The target was a TerB family tellurite resistance protein, or possibly one domain of it, and the binder was a nanobody.

Target sequence: MKTQEDIIIDFYQNLGKLFYAIAATDKKVHPAEVTKLQELVEKYWLDVSVIEDVHYKDGANKIVLFFQTLNNEGKLSAKTCFKDFVTYKNENKHLFTDNLKRLIIKTATEMAHAFSGLNKSELIVLAKLDIELKNI

Starting nanobody: QVQLVESGGGLVQAGGSLRLSCAASGSISNVLLMGWYRQAPGKQRELVAAIVSGGILVYADSVKGRFTLSRDNAKNTVYLQMNSLKPEDTAVYYCNVDKEESYWGQGTQVTVSS

Structure prediction before any mutation:
């Protein structure tokens, strides 16, 4: 049985998995990309409500923590992480409001644009993400 | 199995404008990526602008604010409006569509004189 807190933590951890998939596509994650994700989380995610009227004050920081855990462990490929995010999204469609989908796309686009320019592999992952989020 | 034909290139003075067109032999309404790359002599091919999925627009920093990417799904055509052209924009411009695989045009030369 999941509490509201567990639901919010799972949501943010799966965002960390998604952003790791984007950053790690066909390359190693550069330390500057971790810094960029921290900036984007501070910019877009600190005041977000995943469950209406429920505030969980350490929630959004789980995005960066889980991203770093995946990067430090190095056990899961970018492809697997993206697939796992899609599975999570399909099992939890009710959490993916229009506002959250918009913020997810915005954050992912800025990650794909950061450092190394706009490489085709990351743009393809971004395209697949956009398609998946419209399938809710 | 998609053929891409670019047109609209040519010689233009710095500060001028060109509009590139890319006609596709098949539908472009459900592709993963569509847009334009360029390659100057002795340099690697680089992204200029792309439409990602159904409408996410991305531009190289060097062209942002000067170039506008658009599409006409009914005509299966992708356009690149290039304004305020600079000599450093001189390159062969390639249309690209990613669907089940990556499709490229033959390229069209753009030359910007100082």
């Amino acid at each position: 049985m999941k509490t509201q807190e567990d639901i919010i933590i799972d949501f943010y951890q799966n965002l960390g998995k998604l952003f790791y998939a984007i950053a790690a596509t066909d390359k190693k994650v550069h330390p500057a990309e971790v810094t960029k994700l921290q900036e984007l989380v501070e910019k877009y995610w600190l005041d977000v409500s995943v469950i209406e009227d429920v505030h969980y004050k350490d929630g959004a920081n789980k995005i960066v923590l889980f991203f770093q855990t995946l990067n430090n462990e190095g056990k899961l490929s970018a492809k697997t992480c993206f697939k796992d995010f899609v599975t999570y999204k399909n099992e939890n469609k009710h959490l993916f409001t229009d506002n959250l989908k918009r913020l997810i796309i915005k954050t992912a686009t800025e990650m794909a644009h950061a450092f190394s320019g706009l490489n085709k592999s990351e743009l393809i992952v971004l395209a697949k993400l956009d398609i998946e989020l419209k399938n809710i | 199995q998609v053929q891409l034909v670019e047109s609209g290139g040519g010689l233009v003075q710095a500060g001028g404008s060109l509009r590139l067109s890319c006609a596709a032999s098949g539908s472009i309404s459900n592709v993963l990526l569509m847009g334009w790359y360029r390659q100057a002599p002795g340099k690697q091919r680089e992204l200029v602008a792309a439409i990602v999925s159904g409408g996410i627009l991305v531009y190289a920093d060097s062209v942002k604010g000067r170039f506008t990417l658009s599409r006409d799904n009914a005509k299966n055509t992708v356009y690149l409006q290039m304004n305020s052209l600079k000599p450093e924009d001189t390159a062969v411009y390639y249309c690209n569509v990613d669907k089940e695989e990556s499709y490229w045009g033959q390229g069209t030369q753009v030359t910007v004189s100082s």

The site was a largely helical surface where hydrophobic L123, I124, L126 and A127 lay between charged K120 and D130, with loop residues H113 and L118 alongside. Numbering is sequential along each chain, not by an antibody scheme; residues cited from 105 upward are the target's, and lower ones the nanobody's. All structures and binding effects were computed, not measured. Each mutant was made from, and compared with, the best design so far, called the template.

The first mutant combined G55->S in CDR2 with D98->W and S102->D in CDR3. G55 had no steady contact, D98 formed a salt bridge with K120, and S102 grazed that lysine. With these mutations, the nanobody was predicted to bind more tightly, and it became the template. S55 hydrogen-bonded to D130 and K134, W98 lay against I124, and D102 took over the salt bridge. Moving the acid plausibly preserved the charge pairing while freeing position 98 for hydrophobic contact, although no mutation was tested alone.

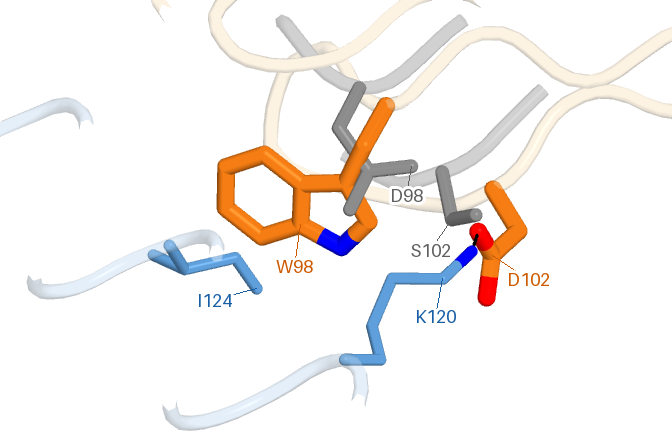
D98->W and S102->D near K120 and I124, with old side chains gray, new ones orange and target residues blue. Dashes in these pictures mark polar contacts in a single prediction; the text goes by what most predictions agree on, which may be fewer bonds.

Next came V52->T in CDR2 and N96->L in CDR3. V52 rested against L126 and A127, and N96 hydrogen-bonded to K120. In silico, the pair lowered affinity sharply and was discarded. T52 kept only A127, and L96 touched K120 without the hydrogen bond. Threonine resembles valine in shape, but its hydroxyl may have suited this nonpolar patch poorly.

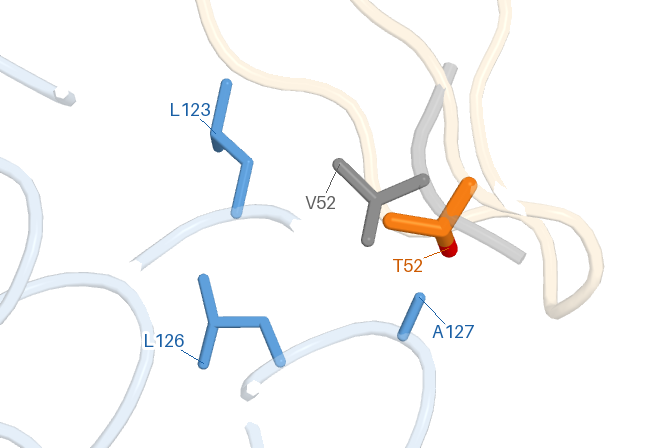
V52->T beside L123, L126 and A127.

V52->Y and S53->Y replaced that valine and the adjacent serine, which touched A127 and hydrogen-bonded to D130. When they were introduced, the modelled complex was far weaker, and the template stood. No reliable binding mode emerged, perhaps because two aromatic rings could not fit where CDR2 met the helix.

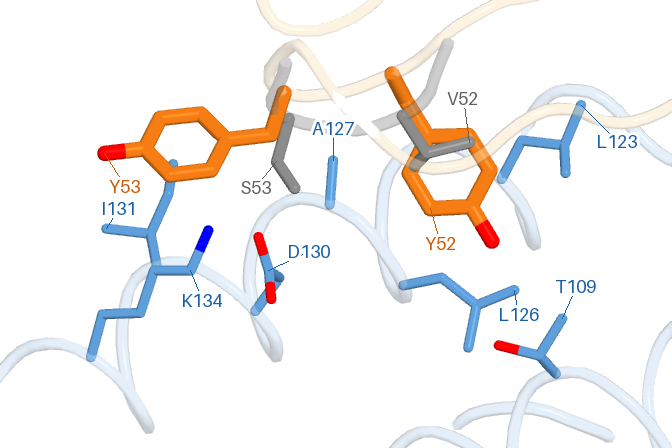
V52->Y and S53->Y near L123, L126, A127 and D130.

Another mutant carried L33->I, S55->W and D102->G. L33, in CDR1, contacted K120, L123 and I124, while S55 bonded to D130 and K134 and D102 paired with K120. Predicted binding was much looser, and the mutant was dropped. It could not be placed with confidence, but removing polar partners at both ends of the site was a plausible cause.

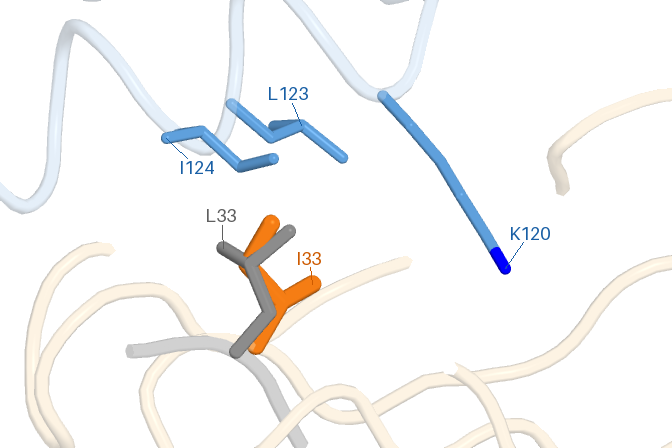
L33->I beside K120, L123 and I124.

L32->I, S55->K and Y59->L altered a CDR1 leucine lying on A127 and K128, the serine bonded to D130 and K134, and a CDR2 tyrosine that brushed H113 and L118. Computed affinity fell steeply, and none was kept. I32 touched A127 and I131, and the L59 backbone bonded to H113, which framework D61 released. K55 found no steady partner, suggesting that opposite charge alone did not secure D130.

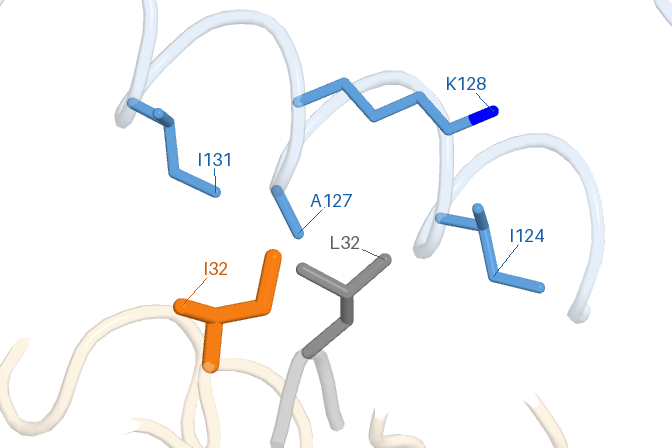
L32->I among I124, A127, K128 and I131.

L33->Y was then paired with I56->K, which replaced a CDR2 contact with I105, L126 and D130. The modelled complex was far weaker and was set aside. Its geometry was uncertain, though a bulky ring and a new charge may each have disturbed hydrophobic packing.

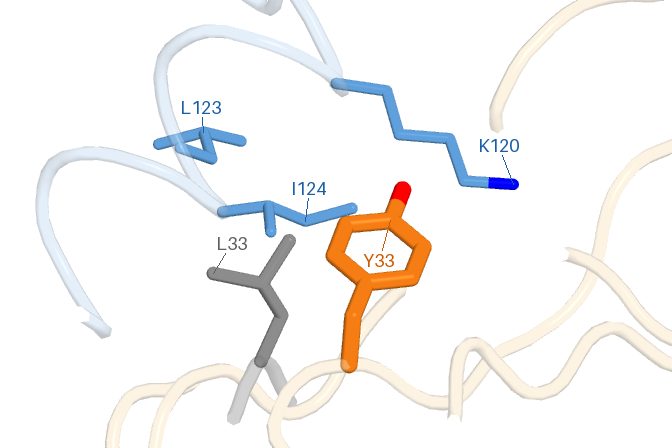
L33->Y near K120, L123 and I124.

With L33->W and D102->Y, which changed two residues touching K120, the nanobody was expected to bind much less tightly, so the template remained. No dependable arrangement was found. Tyrosine could not supply the salt bridge, and tryptophan may have crowded L123 and I124.

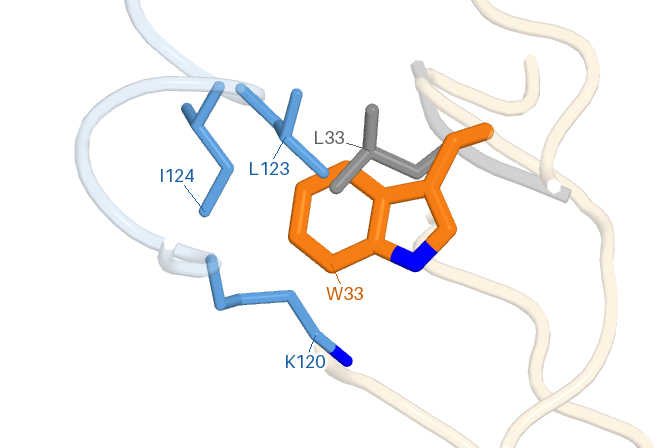
L33->W near K120, L123 and I124, with the mutant laid onto the earlier design's pose.

L33->E, I56->H and V58->N exchanged three aliphatic residues, the last a CDR2 contact with L118. In silico, affinity dropped greatly, and the mutant was rejected. Its placement was unresolved, but polar groups are costly to bury and probably matched the target's leucines poorly.

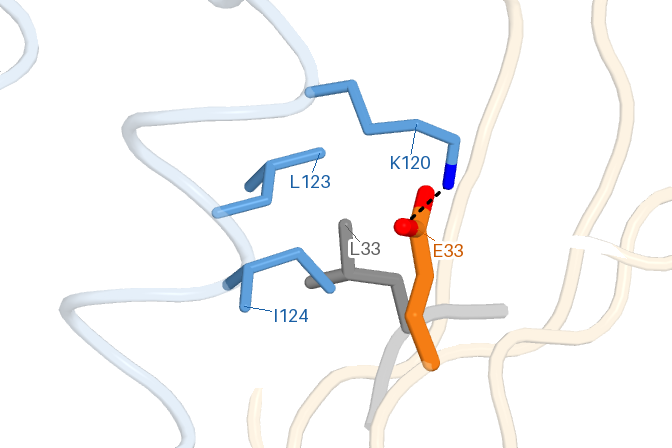
L33->E near K120, L123 and I124.

S53->G and N96->S shortened the side chains hydrogen-bonded to D130 and K120, respectively. When they were introduced, the predicted complex was about as tight, and the template was retained. Both new residues only skimmed the target, but the G54 backbone now bonded to D130 and V52 reached L123, which may have offset the losses.

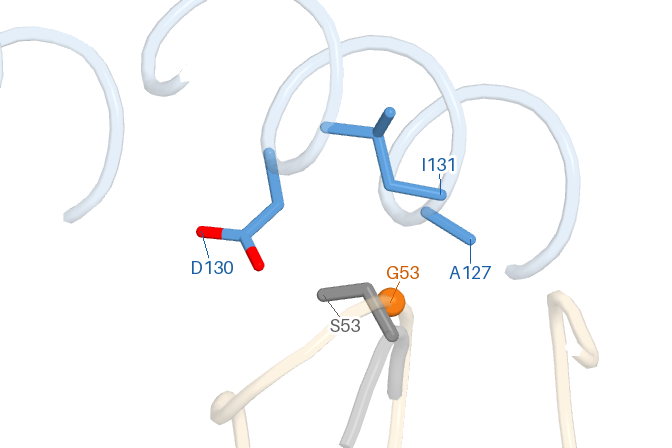
S53->G beside A127, D130 and I131.

L32->T, L33->Y and V52->I changed three residues covering the helix from K120 to K128. The nanobody was predicted to bind far less tightly, and the mutations were not adopted. I52 added L123, but T32 made only faint contacts, Y33 lacked I124, and N96 lost its bond to K120. Poorer CDR1 packing may have outweighed any gain.

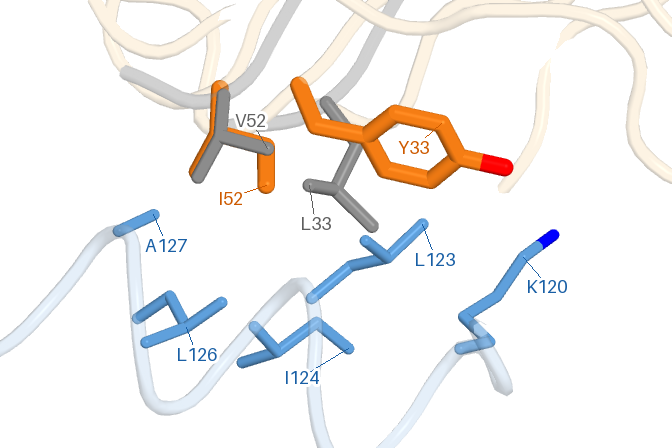
L33->Y and V52->I near K120, L123, I124, L126 and A127.

V58->M and N96->Y replaced the valine on L118 and the asparagine bonded to K120. Together they raised computed affinity, and this mutant became the template. M58 reached T109, H113, L118 and L123, Y96 lay against K120, and V52 gained L123, although L33 lost I124 and I56 lost I105. The long, flexible methionine probably filled space between loop and helix that valine could not reach, but its effect was not separated from the tyrosine's.

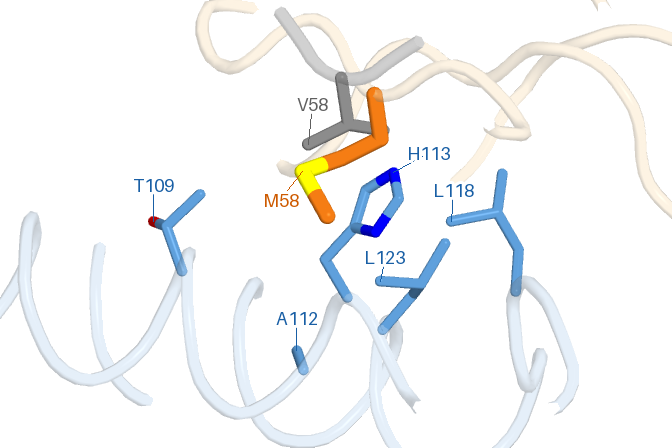
V58->M among T109, A112, H113, L118 and L123.

The next mutant, M58->K, Y96->N and E100->D, altered both new contacts and a CDR3 glutamate with no steady partner. The modelled complex was weaker, and the template was kept. K58 still touched L118 and L123 and bonded to the T109 backbone, but lost H113; N96 scarcely met K120, and D100 remained free. Length without charge may have been what suited position 58, although losing the tyrosine could also have mattered.

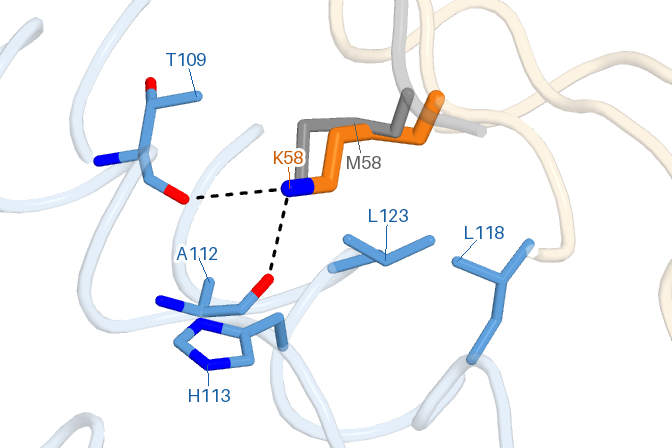
M58->K among T109, A112, H113, L118 and L123.

With S53->K and S55->G, replacing the two serines hydrogen-bonded to D130, predicted binding was much looser, and the mutant was discarded. K53 only grazed D130 and I131, G55 had no lasting contact, and V52 lost L126. Since glycine at 53 had been tolerated while S55 was present, lysine's bulk or the loss of both hydroxyls was a likely cause.

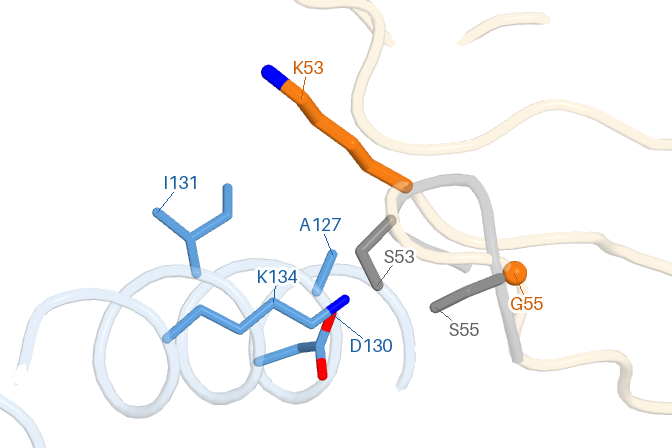
S53->K and S55->G near A127, D130, I131 and K134.

L32->T and V52->S replaced the leucine on A127 and K128 and the valine on L123, L126 and A127. In silico, they cut affinity severely and were not carried forward. T32 touched A127 and I131, while S52 gave up both leucines and bonded to D130 in place of S53. Hydrophobic contact was apparently surrendered for a bond that merely replaced another.

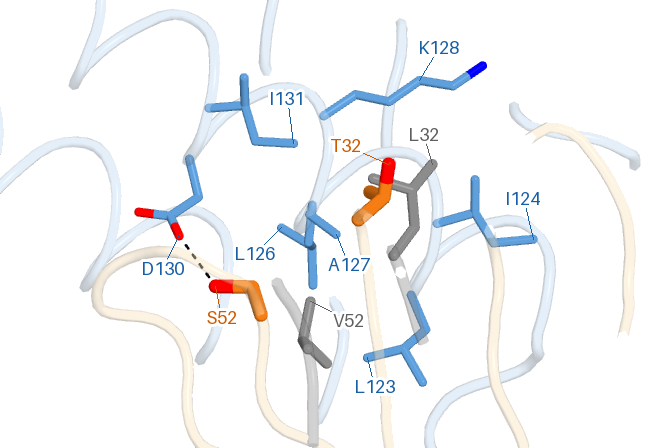
L32->T and V52->S along the helix bearing L123, L126, A127, K128 and D130.

L33->I and V52->I were conservative changes to the leucine on K120 and L123 and to the same valine. The predicted complex was far weaker, leaving the template in place. I33 traded K120 for I124, I52 kept the valine's partners, and I56 lost L126. These modest shifts did not explain so large a loss, although exact side-chain shape may have mattered.

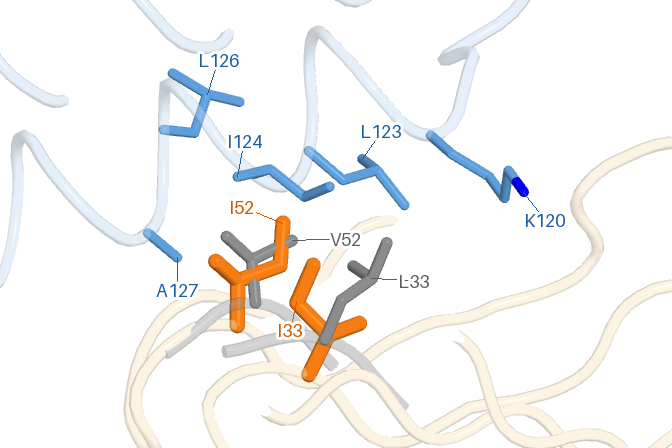
V52->I and L33->I near K120, L123, I124, L126 and A127.

L33->Y, S55->D and Y59->T changed that leucine, a serine bonded to D130, and the tyrosine whose backbone now bonded to H113. The nanobody was expected to bind much less tightly and was dropped. T59 preserved the backbone bond, but Y33 lost K120, and L32 left A127 and K128. D55 formed a salt bridge with K134 while lying close to D130, where repulsion may have outweighed the gain.

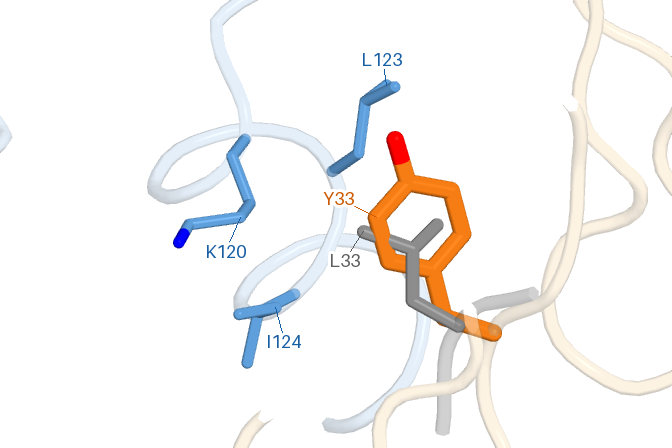
L33->Y beside K120, L123 and I124.

L33->F and W98->F put phenylalanine in place of the leucine on K120 and L123 and the tryptophan on I124. Computed affinity declined sharply, and the template stood. Both rings retained those partners and F33 added I124, while L32 lost K128. The contacts offered little explanation, though a rigid ring at 33 may have fitted poorly.

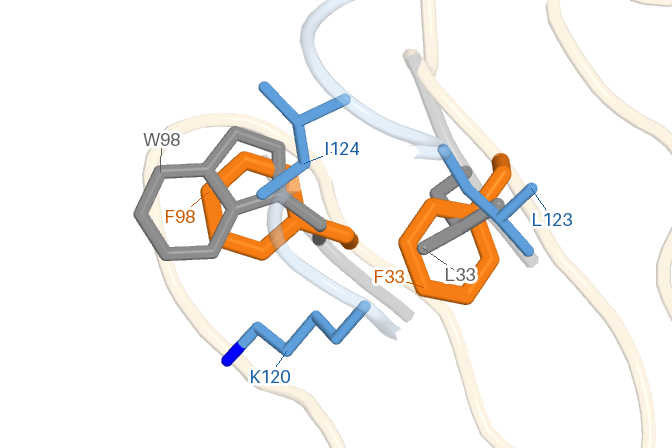
L33->F and W98->F near K120, L123 and I124.

When L33->Y and S55->L were introduced, replacing contacts with K120 and L123 and a hydrogen bond to D130, the modelled complex was far weaker, and neither was kept. No trustworthy structure resulted. Leucine could not donate the bond, and the tyrosine may again have been too bulky.

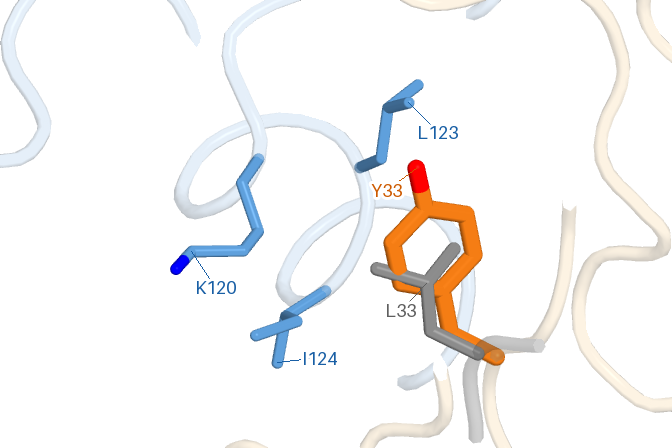
L33->Y shown with K120, L123 and I124.

The best design was therefore the last template, carrying G55->S, V58->M, N96->Y, D98->W and S102->D. It was predicted to bind far more tightly than the starting nanobody, through a confidently modelled interface.

Final nanobody: QVQLVESGGGLVQAGGSLRLSCAASGSISNVLLMGWYRQAPGKQRELVAAIVSGSILMYADSVKGRFTLSRDNAKNTVYLQMNSLKPEDTAVYYCYVWKEEDYWGQGTQVTVSS

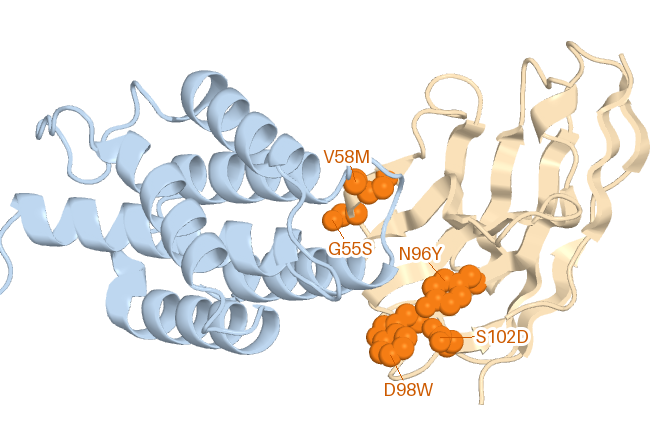
The final complex, with the target pale blue, the nanobody pale orange and side chains differing from the start as orange spheres.

Overall, the predictions favored a closely fitted hydrophobic centre with polar partners at either end. The target's helix was best covered by leucines at 32 and 33, valine at 52, isoleucine at 56 and tryptophan at 98. A long, uncharged methionine at 58 reached T109, H113, L118 and L123, beside framework L47 on L118. K120 was best met by an acid at 102 and tyrosine at 96, and D130 by small hydrogen-bond donors at 53 and 55. The predictions argued against aromatic or polar replacements at 33 and 52, even isoleucine there, and against bulky or charged residues facing D130. Because mutations were always made in combination, these preferences remain inferences about individual positions.